Mutations in a minibinder designed against a Paenibacillus GyrI-like protein

The target is a GyrI-like domain-containing protein from Paenibacillus, possibly a single domain of it.

Target sequence: MSGNKTVLADILQVREVKQKAISLIGLQGVRLEDQHELFRGLESRLNEIDTKSNSYPYLVITPDFRPVVGVEAGSFGKVPLGMIAYTIPADDYVVFRFEKKHIGDFWSNICSNENQASYNIDLTKPRFERFSPELQPSGMVEWHLPVRRT

Starting binder sequence: MSRRERERRARRIARRIRRRLRRIIRELEERIEEARRSGEYGKVKALIDRYLQEFRAKFDAAENERVRRALRIVLLALADFSPLVYWDPKGY

Predicted complex (target, then binder):
């Protein structure tokens, strides 16, 4: 009966995570169209970030729809010129993991009122995706969407 | 217009937005497949950027929270297609 739930169950894994804050160093754009330049800019300047914990990027989309592309930093060293420090808030998240080929199906279905209510998603908070080495070679996506507390 | 009529209108607008998103997604998937075959991604990137501009303007103008919520989903979906084209254009 619930076609949206059936489609999501066929294409994704869902988990709820209490996530500690994640400190990033990277680049922030003015509008979502800047994303490509942010990924390229981070990639070309990755060696400038001495405190990075790893080399894979995060994409954060802020509540005002400004993209941040950065890498996790283990400590507060110097932030390179033209970069920013950004902290992904500690919060509760619902995490959706699916194959890249299903990205259209994911976004087509997550927008339904049933799924929004079922997962209690709060898009007025920052949300993020990580591009980790375990996900990228497997063709997987993991979106972290914040949830409303009652 | 009454409060009830405004909310009913907002629900209709939000449904229209969600239906339009599904059509846009089908269009983007087709264009990405074409780009994969040709190796040329500029057209699909420009299309995504054009939709981002349109829906950002709609979001900035919208006052009803139900309508704004639907537009947030559209903006996130559009934004999600961009990194996949950049990072793994052969992964579709």
């Amino acid at each position: 009966m619930s076609g949206n739930k059936t489609v999501l169950a066929d294409i994704l894994q869902v988990r709820e995570v209490k996530q500690k804050a994640i400190s990033l160093i990277g680049l922030q754009g003015v509008r979502l169209e800047d994303q490509h330049e942010l990924f390229r800019g981070l990639e070309s300047r990755l060696n400038e970030i001495d405190t990075k914990s790893n080399s894979y990027p995060y994409l954060v989309i802020t509540p005002d729809f400004r993209p941040v592309v950065g890498v996790e930093a283990g400590s507060f060293g110097k932030v390179p010129l033209g970069m920013i420090a950004y902290t992904i808030p500690a919060d509760d998240y619902v995490v959706f993991r699916f194959e890249k080929k299903h990205i259209g199906d994911f976004w087509s279905n997550i927008c339904s009122n049933e799924n929004q209510a079922s997962y209690n998603i709060d898009l007025t908070k920052p949300r993020f995706e990580r591009f980790s080495p375990e996900l990228q070679p497997s063709g997987m996506v993991e979106w972290h969407l914040p949830v409303r507390r009652t | 217009m009454s409060r009830r009529e405004r909310e009913r209108r907002a629900r209709r607008i939000a449904r229209r937005i969600r239906r339009r998103l599904r059509r846009i997604i089908r269009e983007l998937e087709e264009r990405i497949e074409e780009a994969r075959r040709s190796g040329e991604y500029g057209k699909v990137k420009a299309l995504i950027d054009r939709y981002l501009q349109e829906f950002r303007a709609k979001f900035d103008a919208a006052e009803n929270e139900r309508v704004r919520r639907a537009l947030r989903i559209v903006l996130l979906a559009l934004a999600d297609f961009s990194p996949l084209v950049y990072w793994d254009p052969k992964g579709y």

All structures and outcomes described here are computational predictions, and none has been tested experimentally.

The first candidate changes the binder's Gln53, which grazes target Glu33 from helix 2, to Tyr. Computed binding is essentially unchanged, and the starting design remains the current lead. The ring makes the same marginal contact, so its extra surface probably goes unused.

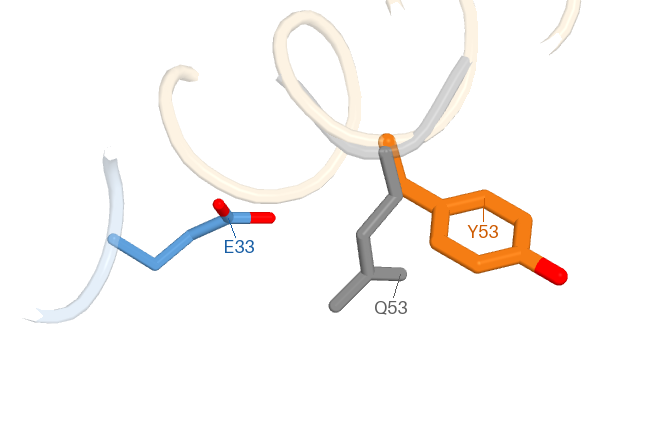
Gln53 to Tyr beside Glu33, with the old side chain in gray, the new one in orange and the target in blue. Throughout, dashed lines are the polar contacts of just the one model drawn; the text goes by what most predictions agree on, which may be fewer bonds.

Pro83 to Met replaces a residue in binder helix 3 that rests against target Phe131. The mutation is expected to enhance affinity, and this candidate becomes the current lead. Met keeps Phe131 and also reaches target Gln35, Phe39 and Leu59. Its long, flexible side chain likely fills a mostly hydrophobic space that proline cannot span.

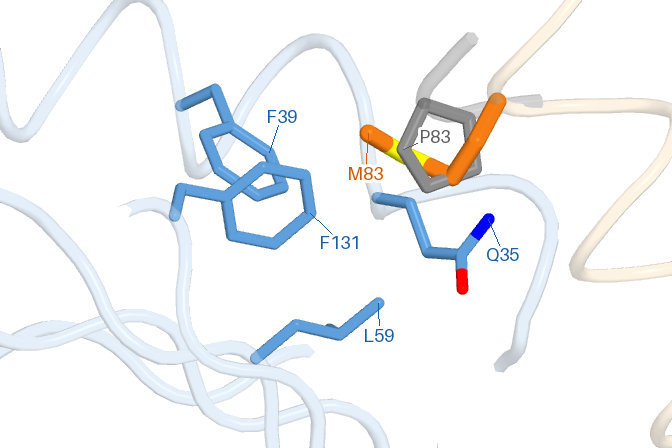
Pro83 to Met with target Gln35, Phe39, Leu59 and Phe131.

Glu65 to Asp shortens a helix 3 side chain that only brushes target Thr124. The candidate scores level with the current lead and is set aside. Asp has no persistent target contact, suggesting that the original one contributes little.

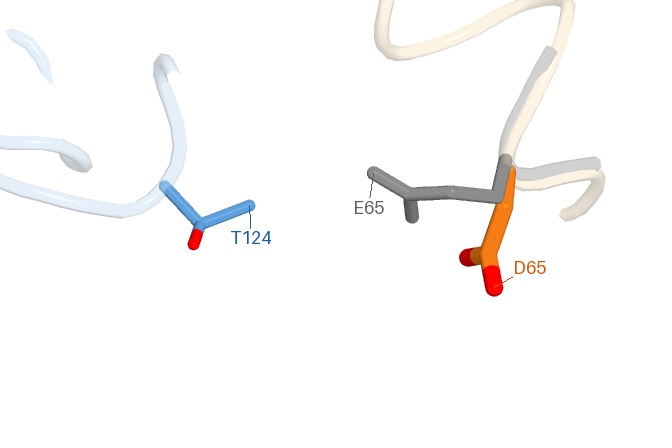
Glu65 to Asp near target Thr124.

The next candidate pairs Ile73 to Tyr with Leu76 to Asn, both in helix 3. Ile73 lies against target Trp107, Cys111 and Gln116, and Leu76 against Ile61, Phe65, Trp107, Leu123 and Arg127. Together the mutations are predicted to stabilize the complex, and both are carried forward. Tyr73 extends its contacts to target Ile110 and Leu123. Asn76 gives up much of the leucine's packing but hydrogen bonds to target Arg127, which also gains a salt bridge with binder Asp80. Broader hydrophobic coverage and better polar pairing may both help, but their effects cannot be separated here.

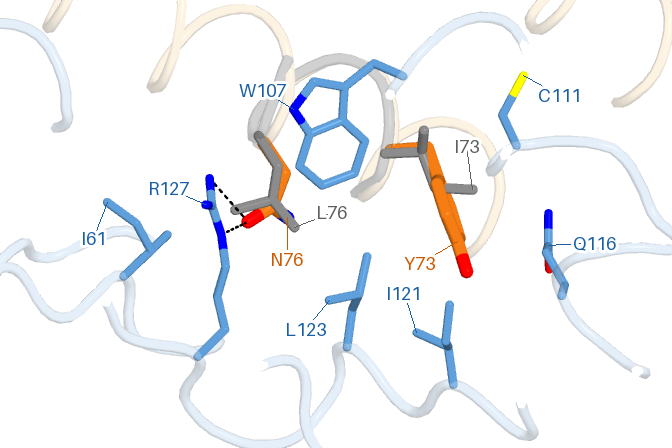
Leu76 to Asn and Ile73 to Tyr among target residues including Trp107, Cys111, Leu123 and Arg127.

Leu52 to Glu puts a charge in helix 2 where leucine contacts target Leu32 and Glu33. No appreciable change in affinity is predicted, so Leu stays. Glu lies against target Arg31 and Leu32 and hydrogen bonds to the Leu32 backbone, while binder Leu75 loses touch with that residue. The polar gain may simply offset the lost packing.

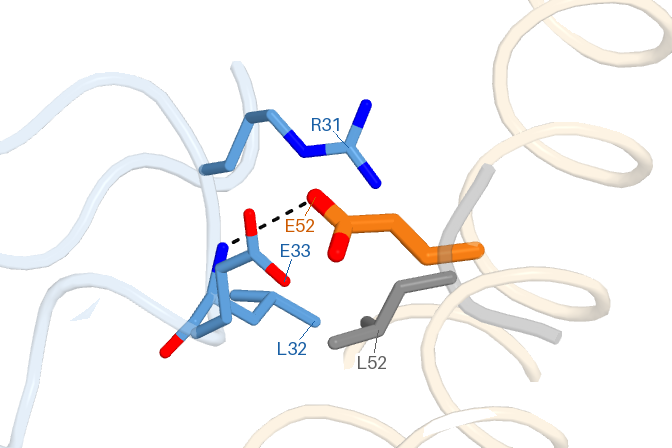
Leu52 to Glu with target Arg31, Leu32 and Glu33.

Asp49 to Tyr and Asp80 to Ala are tested together. Asp49, in helix 2, touches target Glu33. Asp80 sits against target Trp107 and Trp143, with a hydrogen bond to the former and a salt bridge to Arg127. Computed binding holds steady, and neither mutation is kept. Tyr49 still meets Glu33, whereas Ala80 retains only Trp143. Either the polar bonds of Asp80 bring little net benefit, or removing an acid beside Glu33 compensates for their loss.

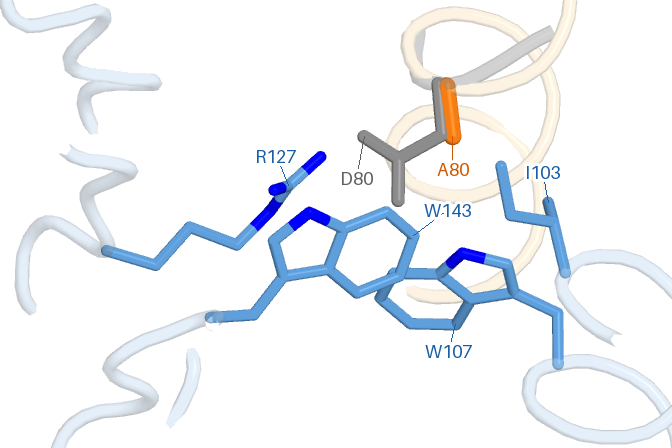
Asp80 to Ala with target Ile103, Trp107, Arg127 and Trp143.

Another pair, Leu52 to Ile and Lys90 to Arg, alters the contact with target Leu32 and Glu33 and a helix 3 residue that has no lasting partner. It scores neither above nor below the current lead and is not adopted. Ile keeps the leucine's contacts. Arg90 forms a salt bridge with target Glu129, touches Gln136 and Val141, and hydrogen bonds to Gln136 through its own backbone. Why these additions bring no predicted gain is unclear.

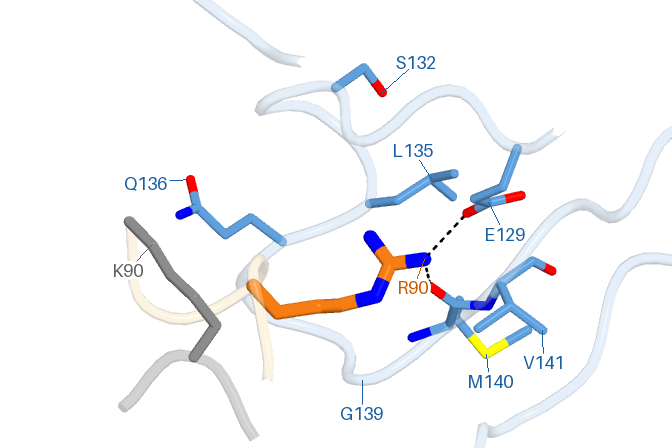
Lys90 to Arg near target residues including Glu129, Gln136 and Val141.

Ala77 to Tyr enlarges a helix 3 residue that lies directly against target Trp107. Computed binding goes down sharply, and Ala is retained. Tyr still touches Trp107, but the binder shifts, and Arg18 and Leu21 in its first helix come away from target Cys111. There is probably too little room for a ring at this close approach.

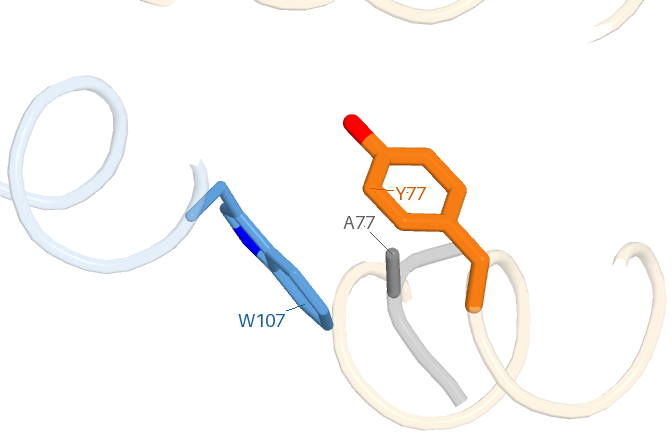
Ala77 to Tyr against target Trp107.

Glu29 to Asp is combined with Asp80 to Tyr. Glu29, in helix 1, is near the like-charged target Asp105, and Asp80 engages target Trp107, Arg127 and Trp143. The pair is expected to reduce affinity and is dropped. Asp29 hardly reaches target Gly104, Tyr80 contacts only Trp143, and binder Arg18 loses its hydrogen bond to target Asn113. Because the Ala80 candidate loses the same position 80 bonds without a predicted penalty, the bulk of Tyr is a plausible cause, although Asp29 may contribute.

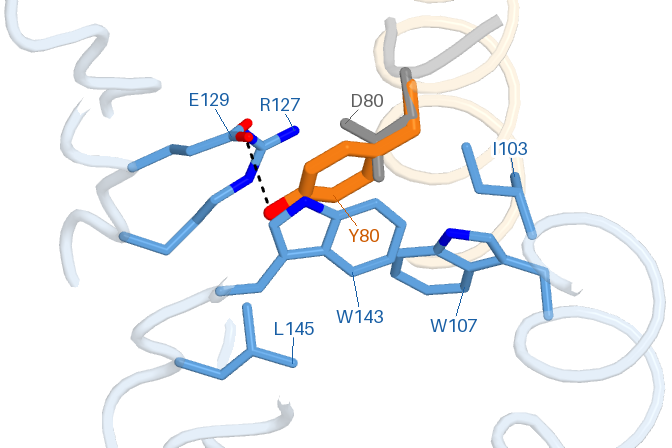
Asp80 to Tyr among target residues including Trp107, Arg127 and Trp143.

Asp88 to Glu lengthens a helix 3 side chain that makes no sustained target contact in the current lead. This candidate scores above the current lead and replaces it. Glu88 has no regular partner either. Elsewhere, binder Lys45 and Ser82 engage target His36, the latter through hydrogen bonds, while Met83 leaves target Phe131 and Asn76 loosens its contact with Arg127. The effect appears indirect, perhaps because Glu favors a helix more than Asp does.

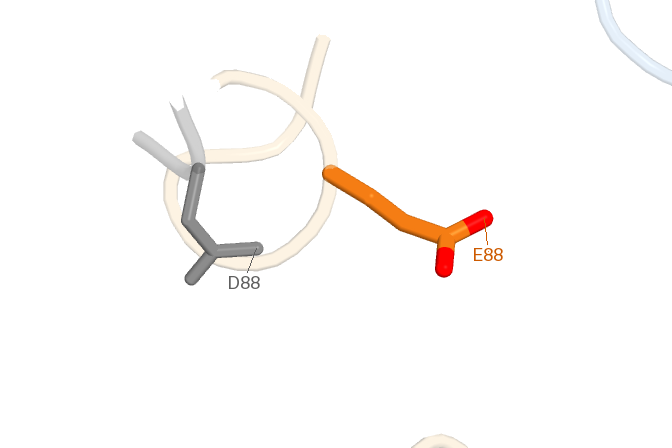
Asp88 to Glu, with no target residue close enough to be drawn.

Arg72 to Ile and Phe81 to Thr both fall in helix 3. Arg72 lies along target Phe65, Leu123 and Thr124 and hydrogen bonds to the backbones of Pro63 and Leu123, while Phe81 covers target Ile103 and Gly104. The combination is predicted to destabilize the complex and is discarded. Ile72 keeps Phe65 and Leu123 but cannot make those hydrogen bonds, and Thr81 scarcely reaches Ile103. Either loss could account for the decline.

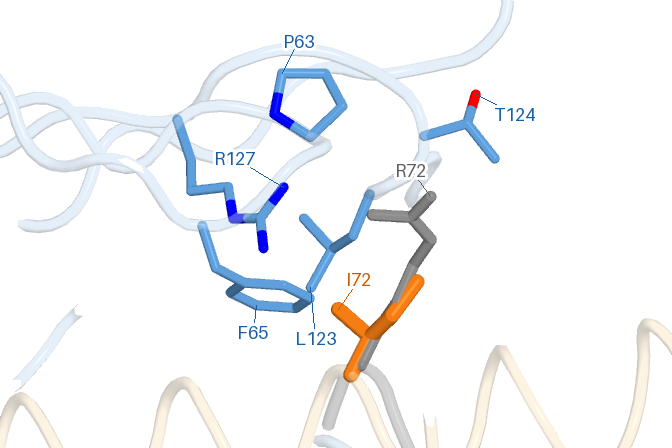
Arg72 to Ile with target Pro63, Phe65, Leu123, Thr124 and Arg127.

Tyr73 to Arg replaces the binder ring that spans target Trp107, Ile110, Cys111, Gln116 and Leu123. The candidate scores far below the current lead, so Tyr stays. Arg leaves this patch to hydrogen bond with target Asn113, the binder moves, and helix 1 loses contacts with target Ser108 and Cys111. A charged group is likely a poor match for this largely nonpolar surface.

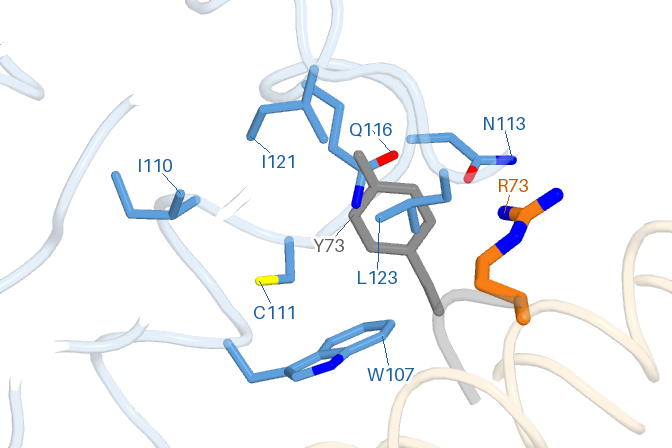
Tyr73 to Arg among target residues including Trp107, Ile110, Cys111 and Asn113.

Gln53 to His returns to the glancing contact with target Glu33. Predicted affinity stays about the same, and the current lead stands. The His backbone hydrogen bonds to Glu33, but the similar outcomes for Gln, Tyr and His suggest that this side chain matters little.

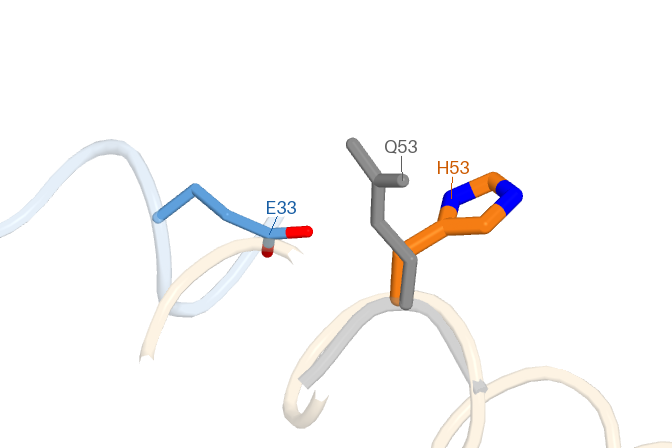
Gln53 to His beside target Glu33.

In helix 1, Arg18 to Tyr changes a residue that touches target Cys111 and hydrogen bonds to Asn113. The modelled complex is about as stable as before, and Arg is kept. Tyr preserves the Cys111 contact and bonds to target Gln116 instead, apparently an even exchange.

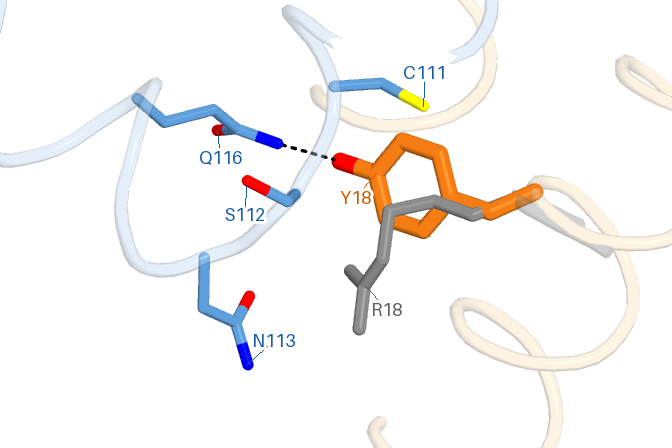
Arg18 to Tyr with target Cys111, Ser112, Asn113 and Gln116.

Tyr73 to Met removes the ring from the target patch around Trp107 and Cys111. The candidate scores on a par with the current lead, which is retained. Met holds all the tyrosine's partners except target Leu123, which binder Asn76 now touches. Set beside the Arg result, this suggests that the site needs hydrophobic bulk more than aromaticity.

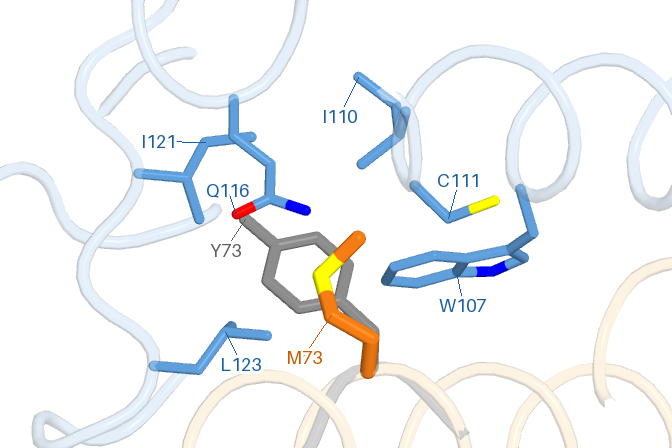
Tyr73 to Met among target residues including Trp107, Ile110, Cys111 and Gln116.

Leu84 to Gln adds polarity to helix 3 where leucine meets target Lys100 and Ile103. Computed binding hardly moves, and the mutation is not carried forward. Gln keeps only Ile103, so the Lys100 contact seems dispensable.

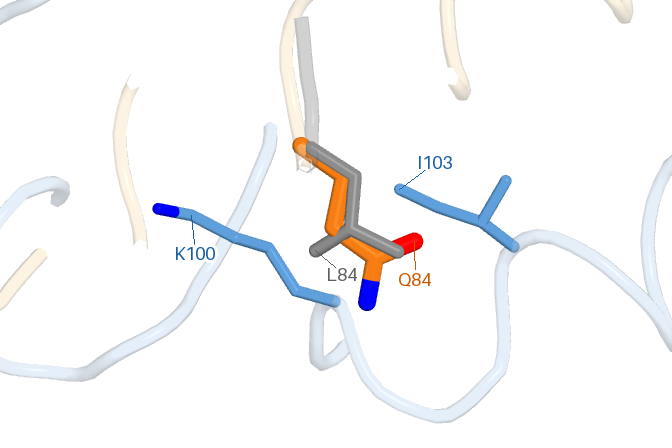
Leu84 to Gln with target Lys100 and Ile103.

Lys45 to Pro accompanies Tyr73 to His. Lys45 leans on target His36 from helix 2, and Tyr73 covers the patch around target Trp107. The pair is expected to reduce affinity greatly and is rejected. Pro45 only skims His36, and His73 makes faint contact with target Trp107, Cys111 and Asn113. The binder shifts and sheds helix 1 contacts, much as with Arg73. That resemblance points to the smaller, more polar His, though proline may also disturb helix 2.

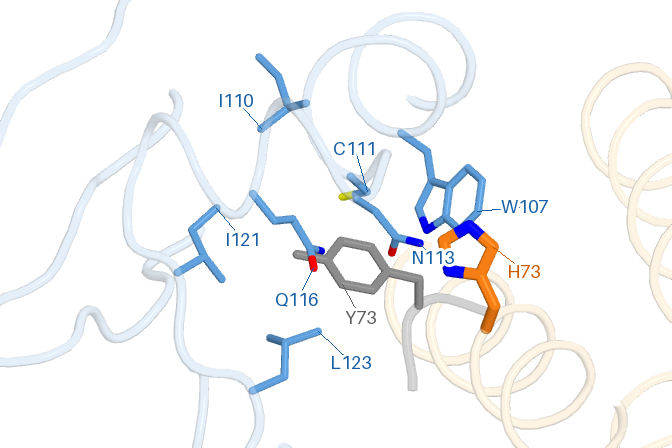
Tyr73 to His among target residues including Trp107, Cys111 and Asn113.

The best design overall carries Ile73 to Tyr, Leu76 to Asn, Pro83 to Met and Asp88 to Glu. It scores far above the starting design, and its interface is predicted with confidence.

Final binder sequence: MSRRERERRARRIARRIRRRLRRIIRELEERIEEARRSGEYGKVKALIDRYLQEFRAKFDAAENERVRRALRYVLNALADFSMLVYWEPKGY

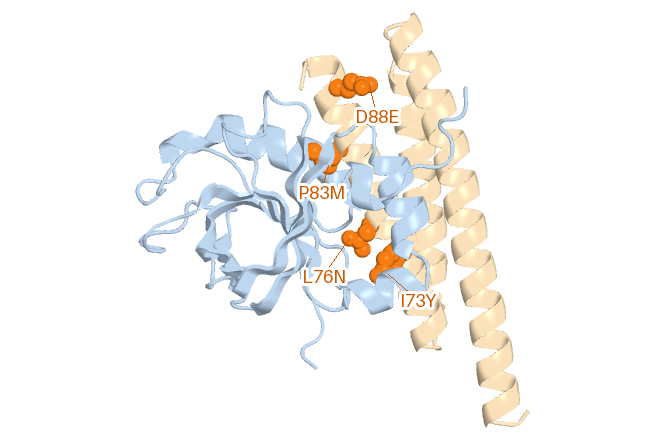
The final complex, with the target in pale blue, the binder in pale orange and side chains that differ from the start as orange spheres.

For this target, the predictions favor an interface carried mainly by binder helix 3. They favor a sizeable hydrophobic residue, Tyr or Met, at position 73 over target Trp107, Ile110 and Cys111, a small one at 77 against Trp107, and Met at 83 reaching Phe39 and Leu59. Arg72, which bonds to the target backbone, and Phe81, over target Ile103, appear worth keeping, although they are only tested together. Asn76 and Asp80 suit target Arg127, but the salt bridge may not be essential. Glu is preferred to Asp at 88, probably indirectly, while binder positions 18, 52, 53, 65 and 84 tolerate the substitutions tried. The predictions argue against Arg at 73 and a bulky ring at 77 and, less certainly because they come from paired mutations, against His at 73, Tyr at 80 and Pro at 45.